Engineer: The surface this nanobody covers is a helix face and a neighbouring loop on a Mycobacteriales protein of the crossover junction endodeoxyribonuclease RusA superfamily.

The target is: MTSHIVTTPWTKPPLSLNDRHHWRAKAHITADIRHTTAVLAKHSRVPTGAAHATVTLHYRPRDNRRRDADNLLATAKACFDGLIDHGLVTDDTPDLMTKAMPVIHPAVRGAAGELWLEITTTEGAQA

The starting binder is: EVQLVESGGGLVQPGGSLRLSCAASGFPFEVFSMSWVRQAPGKGLEWVADISGIGGDAYYVDSVKGRFTISRDNAKKSLYLQMNSLRAEDTAVYYCARTLKAYYGRPYIDHRGQGTLVTVSS

Predicted starting complex, target first:
Amino acid sequence: MTSHIVTTPWTKPPLSLNDRHHWRAKAHITADIRHTTAVLAKHSRVPTGAAHATVTLHYRPRDNRRRDADNLLATAKACFDGLIDHGLVTDDTPDLMTKAMPVIHPAVRGAAGELWLEITTTEGAQA
Amino acid sequence: EVQLVESGGGLVQPGGSLRLSCAASGFPFEVFSMSWVRQAPGKGLEWVADISGIGGDAYYVDSVKGRFTISRDNAKKSLYLQMNSLRAEDTAVYYCARTLKAYYGRPYIDHRGQGTLVTVSS
């Protein structure tokens, strides 16, 4: 079992459940997240063809204003689709890929927000 | 480690042109937005231009629109700034910067190079 961290270029979630006013751009942003995640996975040498993978989206916001992890689900889904495009697992089934609930961390004073992916794989994987 | 190395600065007369280059390494260049920022003598940093990674969309501060062109070559991991019709007020140290994307907020510069000096003088 091995763990991989993929640091993203985002300071806050590109998509949110509360982003009603940008729905026209939602498809573009989703495709951007999906493609970016696949590129990052390759650069970080995330394995392909894993027997099983657990994937968690992590967010450390710039401030400690109250946030609901459910608001990260759209971003997380696009990230998971990008990892599937990378070939992390051979099929998008629950038996092969566990899509963990996103985790929100406390802010760090003076730091910008940060999003990253944590990916845990089991044998069968090719990097 | 993230490395950004600027080059191409120098002394140029008003109305002249220069092309700045930035060599990037240590990160997946093509998915990051990149910026040029500048610092005139005795002044703070001023954002000049930004270019998105995947779409290649370019944005400029009003004072350089029509005169400066930002571009990138993702295969060579290089960022460029073509500066035409240079003016004395363009005199500054120019920095290549990597920016973190915030679709609904201010971009954040998390790394910048050491800078290259541009002097516009008769």

How do they meet?

Analyst: All the structures and binding outcomes here come from computation, not measurement. Numbering runs sequentially along each chain, without an antibody scheme. The binder's CDR1 and CDR2 lie mainly against the helix, between target H35 and H43. CDR3 follows the target loop around P9 and T11 and also reaches D32 on the helix.

Engineer: The first round makes P28H and K101L. In CDR1, P28 rests on target H43. In CDR3, K101 forms backbone hydrogen bonds with target P9 and T11, lies against W10 and makes a salt bridge to D32. What happens?

Analyst: The variant scores below the start, which remains the parent, the best design so far and the base for the next changes. It has no reliable modelled pose. Leucine cannot keep the salt bridge and histidine lacks proline's rigidity, so either could be responsible.

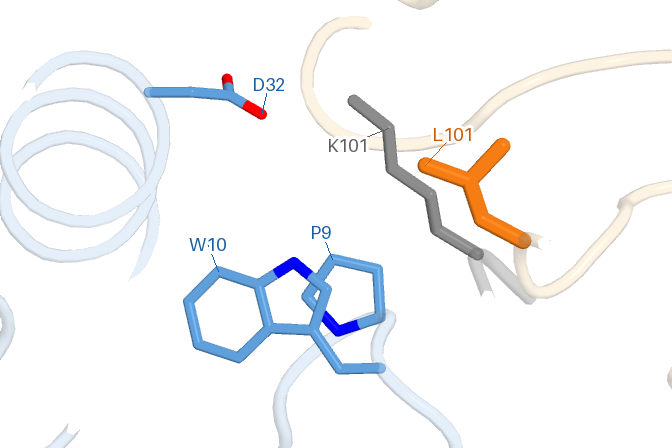
K101L is overlaid on the parent's pose near target P9, W10 and D32, with the old side chain gray, the new one orange and target residues blue. Here and below, any dashes link polar atoms that lie close in one sampled model; the discussion ignores those that don't recur across predictions.

Engineer: What about K101R at that same position, with I54F in CDR2, where isoleucine touches target H35 and T36?

Analyst: The pair is predicted to boost binding and is carried forward. F54 spreads across target H28, A31, D32 and H35. R101 keeps the backbone pairing and the contact with target W10, though not the salt bridge. Broader coverage of the helix may help, but neither change is tested alone.

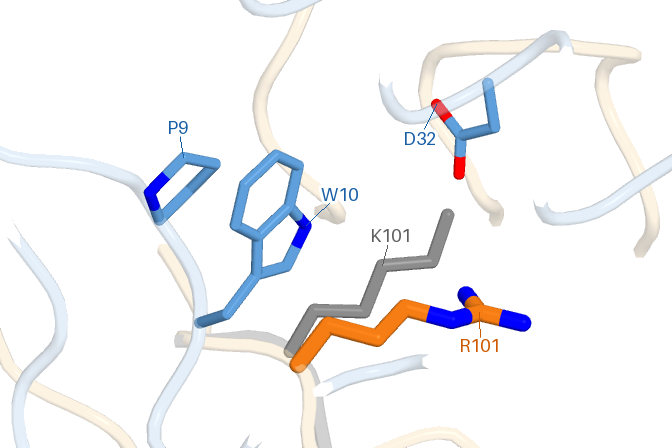
K101R is shown with target P9, W10 and D32.

Engineer: Next, F54I and R101K undo those changes, and D57Y replaces a CDR2 aspartate that only grazes target H28.

Analyst: That scores below the parent and is dropped. The binder cannot be placed with confidence. Since this amounts to the starting design plus D57Y, the bulky tyrosine may be what unsettles the pose.

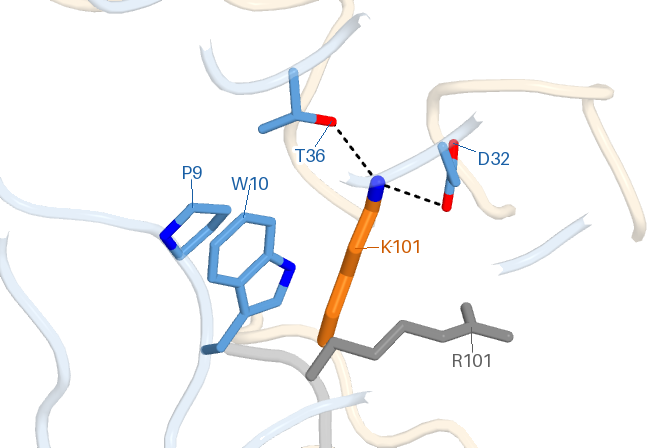
R101K appears beside target P9, W10, D32 and T36.

Engineer: And V31Y with R101D? Binder V31 sits against target T36, V39 and L40, while R101 pairs with the target loop.

Analyst: They are predicted to diminish binding sharply, so the parent stays. No dependable pose emerges. Tyrosine may be too large for valine's place on the helix, and aspartate would bring negative charge near the target's acidic D32.

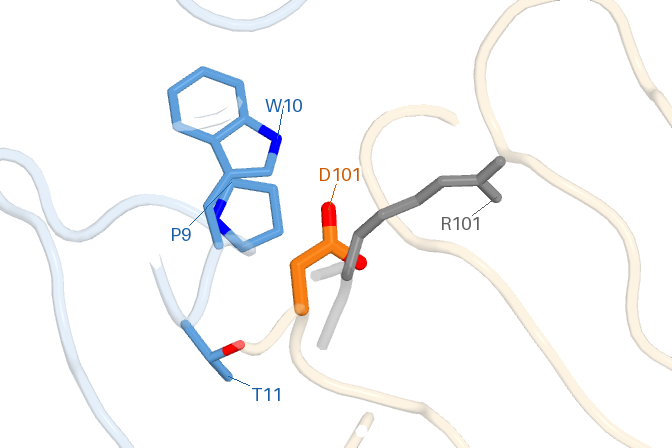
R101D is overlaid on the parent's pose by target P9, W10 and T11.

Engineer: Now take F54L, G55R, L100K and Y108H. F54 covers the helix, G55 brushes target H28, L100 touches target P9 and T11, and Y108 meets target A112.

Analyst: This set scores above the parent and replaces it. R55 makes a salt bridge to target D32, lies against H28 and hydrogen bonds to its backbone. L54 keeps target D32 and H35. K100 still touches target P9 and adds a hydrogen bond to the T8 backbone, while H108 stays on target A112. The new polar contacts from two long, basic side chains plausibly help, though the credit belongs to the whole set.

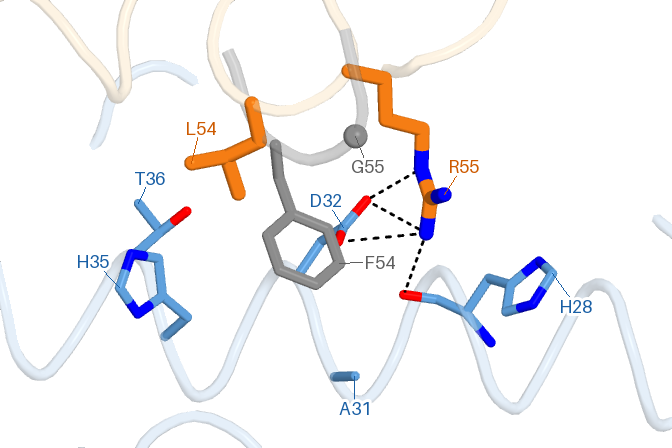
F54L and G55R are shown against target H28, A31, D32 and H35.

Engineer: How do F27Y, L54K, Y103I and Y104F fare? F27 and Y104 only skim target H43 and I29, respectively. L54 sits on the helix, and Y103 contacts target P14 and I29 while hydrogen bonding to D32.

Analyst: They score far below the parent and are discarded, with no trustworthy pose to inspect. Isoleucine removes both the ring and the hydroxyl with which Y103 links loop and helix. That is a likely cost, but the other changes may contribute.

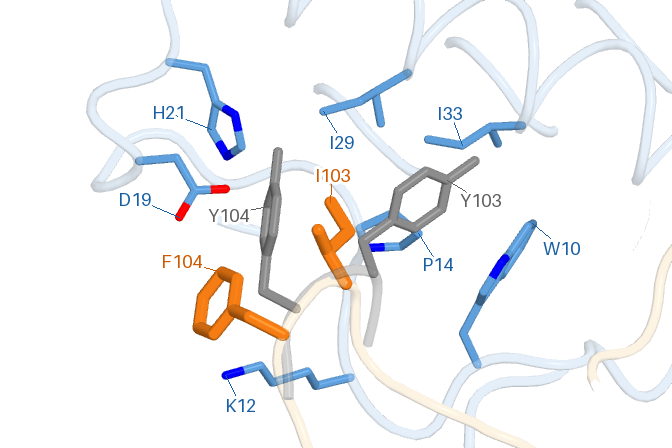
Y103I and Y104F appear among target residues including K12, P14 and I29.

Engineer: Suppose we make K100W and R101Y, where the lysine contacts target T8 and P9 and the arginine pairs with the backbone of target P9 and T11.

Analyst: Predicted binding is greatly diminished, and the parent stands. The pose is uncertain, but adjacent large rings might crowd a stretch where the two backbones need to come close.

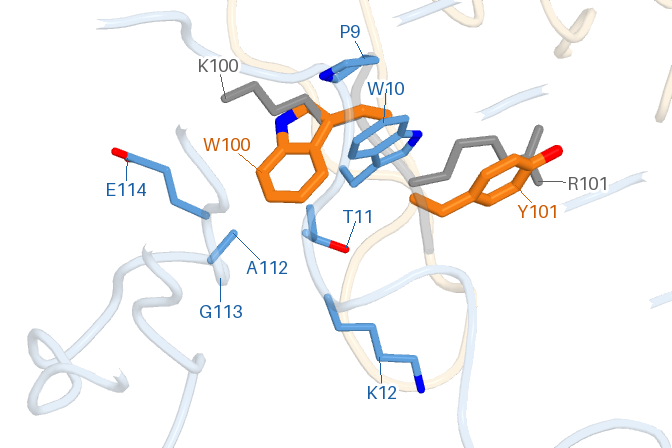
K100W and R101Y are overlaid on the parent's pose near target P9, W10, T11 and A112.

Engineer: Then come F32Y and D57I. Binder F32 leans on target P9, and D57 has no lasting contact.

Analyst: Together they are predicted to boost binding, and both are kept. Y32 still leans on target P9, and I57 finds no stable partner. One change adds a hydroxyl and the other removes a negative charge, but the contacts do not explain the gain.

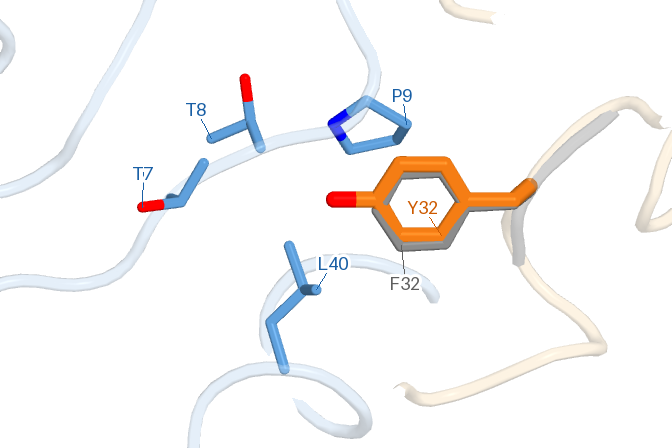
F32Y is shown with target T7, T8, P9 and L40.

Engineer: What of Y32R and R55Y? Y32 has that contact with target P9, and R55 holds target H28 and D32.

Analyst: The result falls far below the parent and is set aside. R32 still touches target P9, and Y55 lies against target H28 and D32 without the hydrogen bond or salt bridge. Binder E30 also loses target V39, and K100 loses its bond to target T8. The missing charge pair probably matters, alongside those wider losses.

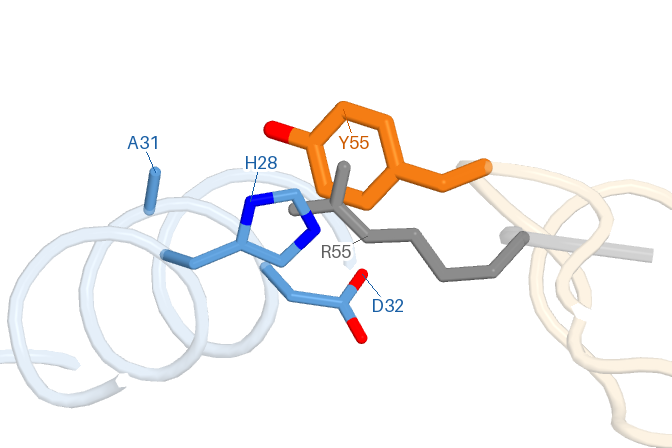
R55Y faces target H28, A31 and D32.

Engineer: Another round tries G26Q and A102L. G26 is at the fringe of target H43. A102 makes a backbone hydrogen bond to target T11 and touches K12.

Analyst: This one scores below the parent, so neither is retained. Q26 stays peripheral. L102 keeps target K12, but both it and R101 lose their bonds to target T11. New contacts from R55, K100 and Y104, to the target's H28 backbone, T11 and H21 respectively, do not make up for it. The larger side chain at 102 may disturb the backbone pairing.

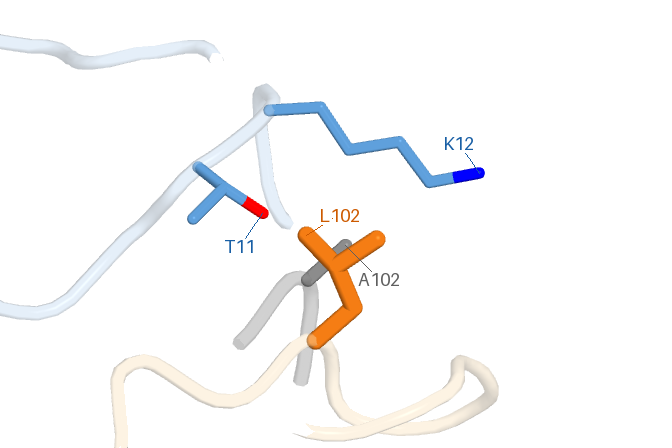
A102L is shown beside target T11 and K12.

Engineer: T99V, R106E and P107G all change CDR3 residues with no persistent target contact. What follows?

Analyst: The trio scores above the parent and takes its place. None of the new residues makes a steady contact either, so the interface offers no explanation. An effect on the shape or flexibility of CDR3 is possible.

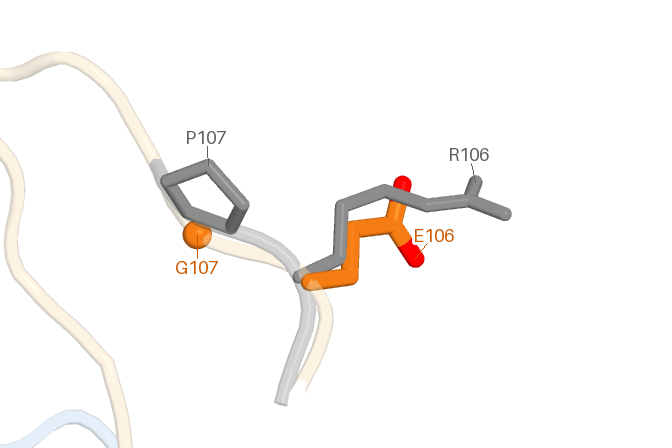
R106E and P107G are shown with no target residue close enough to draw.

Engineer: Consider Y32F, R101P and A102G. Y32 touches target P9, while R101 and A102 supply the backbone bonds to the target loop.

Analyst: These are predicted to diminish binding severely, and the parent is unchanged. There is no convincing pose. Proline lacks the backbone NH needed to donate a hydrogen bond, and glycine may loosen the same segment, although their effects cannot be separated from that of Y32F.

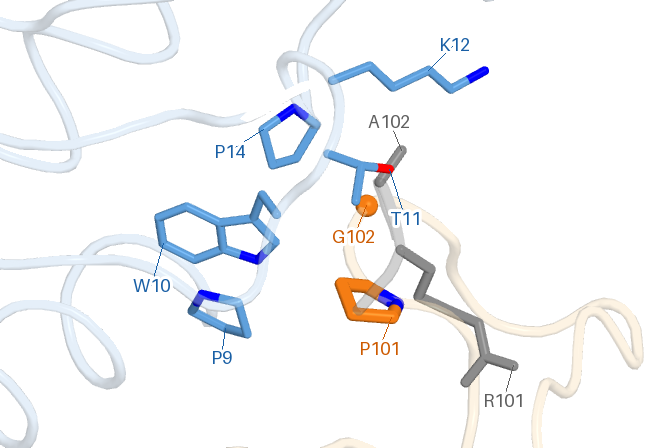
R101P and A102G appear along target P9, W10, T11 and K12.

Engineer: How about F27L, K100L, A102Y and Y103M? F27 grazes target H43. On the target loop, K100 holds T8 and P9 and A102 holds T11 and K12, while Y103 spans target P14, I29 and D32.

Analyst: The variant lands far below the parent and goes no further. L27 remains marginal, and L100 keeps target P9 but loses the bond to T8. Y102 and M103 have no stable contacts, and R101 loses its pairing with target T11. Much of the CDR3 grip is gone, which probably accounts for the drop.

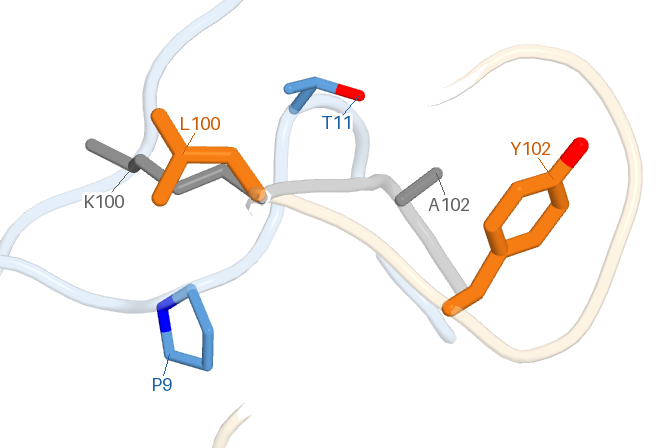
A102Y and K100L are shown near target P9 and T11, with the parent overlaid on the new pose.

Engineer: Within CDR1, what do P28N and Y32H do? The old residues rest on target H43 and P9, respectively.

Analyst: They score far below the parent and are rejected. The binder's placement is unresolved. Both replacements are more polar and may suit these packing contacts less well.

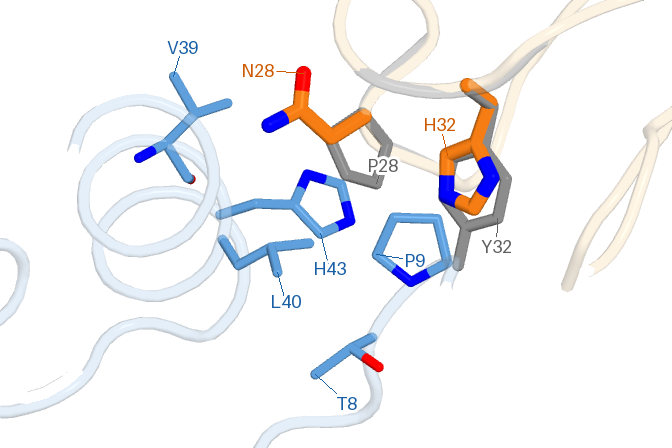
P28N and Y32H are overlaid on the parent's pose near target P9, L40 and H43.

Engineer: Now F27G, Y32F and R55Q. F27 skims target H43, Y32 touches target P9, and R55 lies on target H28 with its salt bridge to D32.

Analyst: The combination is predicted to diminish binding greatly, so the parent holds. G27 stays peripheral, F32 touches target T8 and P9, and binder P28 and V31 gain target L40. Q55 hydrogen bonds to target H28, but the salt bridge disappears, as does the bond from K100 to target T8. Extra packing seems a poor substitute for those polar links, and glycine may also destabilize CDR1.

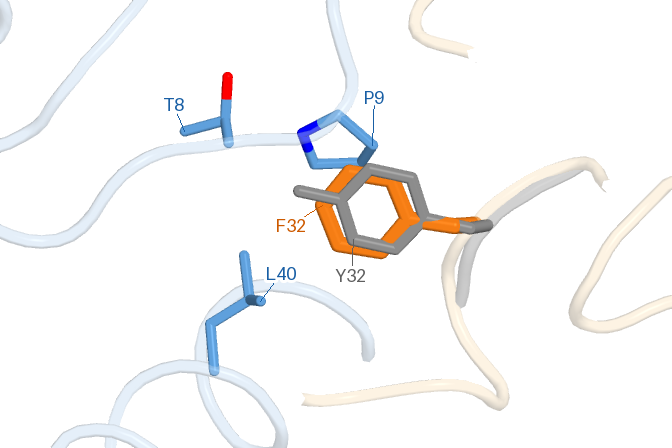
Y32F is shown with target T8, P9 and L40.

Engineer: And R55E with R101Q? One arginine engages target H28 and D32, and the other pairs with target P9 and T11.

Analyst: That pair scores far below the parent and is not adopted. Q101 preserves the backbone pairing, while E55 hydrogen bonds to target H28 but has no salt bridge. An acid near target D32 is the likeliest problem, though losing the charge at 101 may also count.

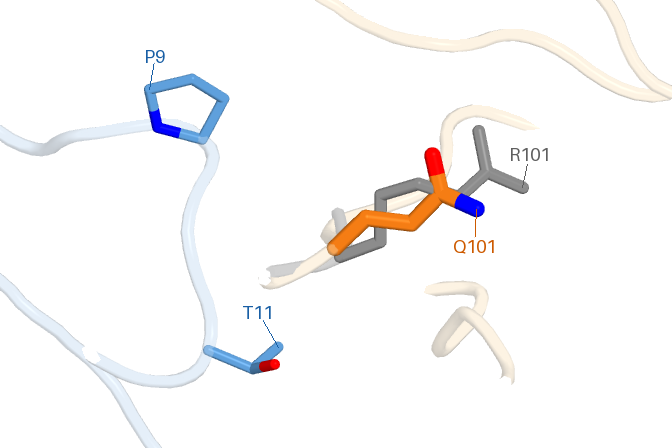
R101Q appears next to target P9 and T11.

Engineer: Which design comes out best overall?

Analyst: The one formed when T99V, R106E and P107G join the earlier F32Y, I54L, G55R, D57I, L100K, K101R and Y108H. It scores far above the start, with a confidently predicted interface.

Its sequence is: EVQLVESGGGLVQPGGSLRLSCAASGFPFEVYSMSWVRQAPGKGLEWVADISGLRGIAYYVDSVKGRFTISRDNAKKSLYLQMNSLRAEDTAVYYCARVKRAYYGEGHIDHRGQGTLVTVSS

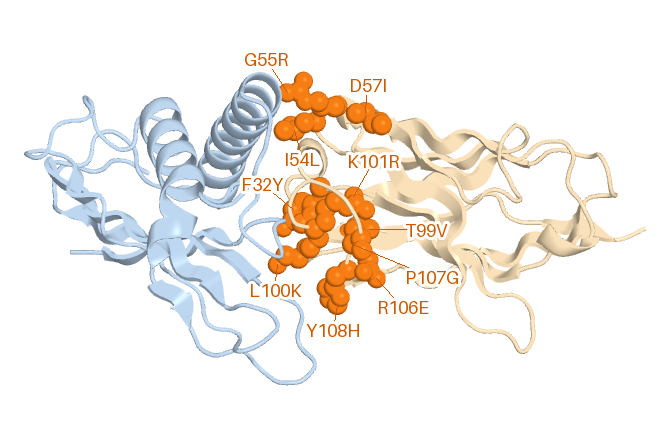
The whole final complex shows the target in pale blue and the binder in pale orange, with side chains that differ from the start as orange spheres.

Engineer: So what does this target want from a binder?

Analyst: The predictions favor a CDR3 backbone paired with target P9 and T11, with arginine at binder position 101, a small alanine at 102 and a lysine at 100 that reaches the target's T8 backbone. On the helix, they favor meeting target D32 with both a positive charge, from R55, and a hydrogen-bonding aromatic, Y103, with hydrophobic L54 alongside. In CDR1, compact P28 and V31 sit on the helix and Y32 covers target P9.

They disfavor acids at binder positions 55 and 101, loss of the charge at 55, proline at 101, bulky rings across 100 to 102, and replacement of Y103. Every round combines changes, so these preferences are inferences from groups of changes.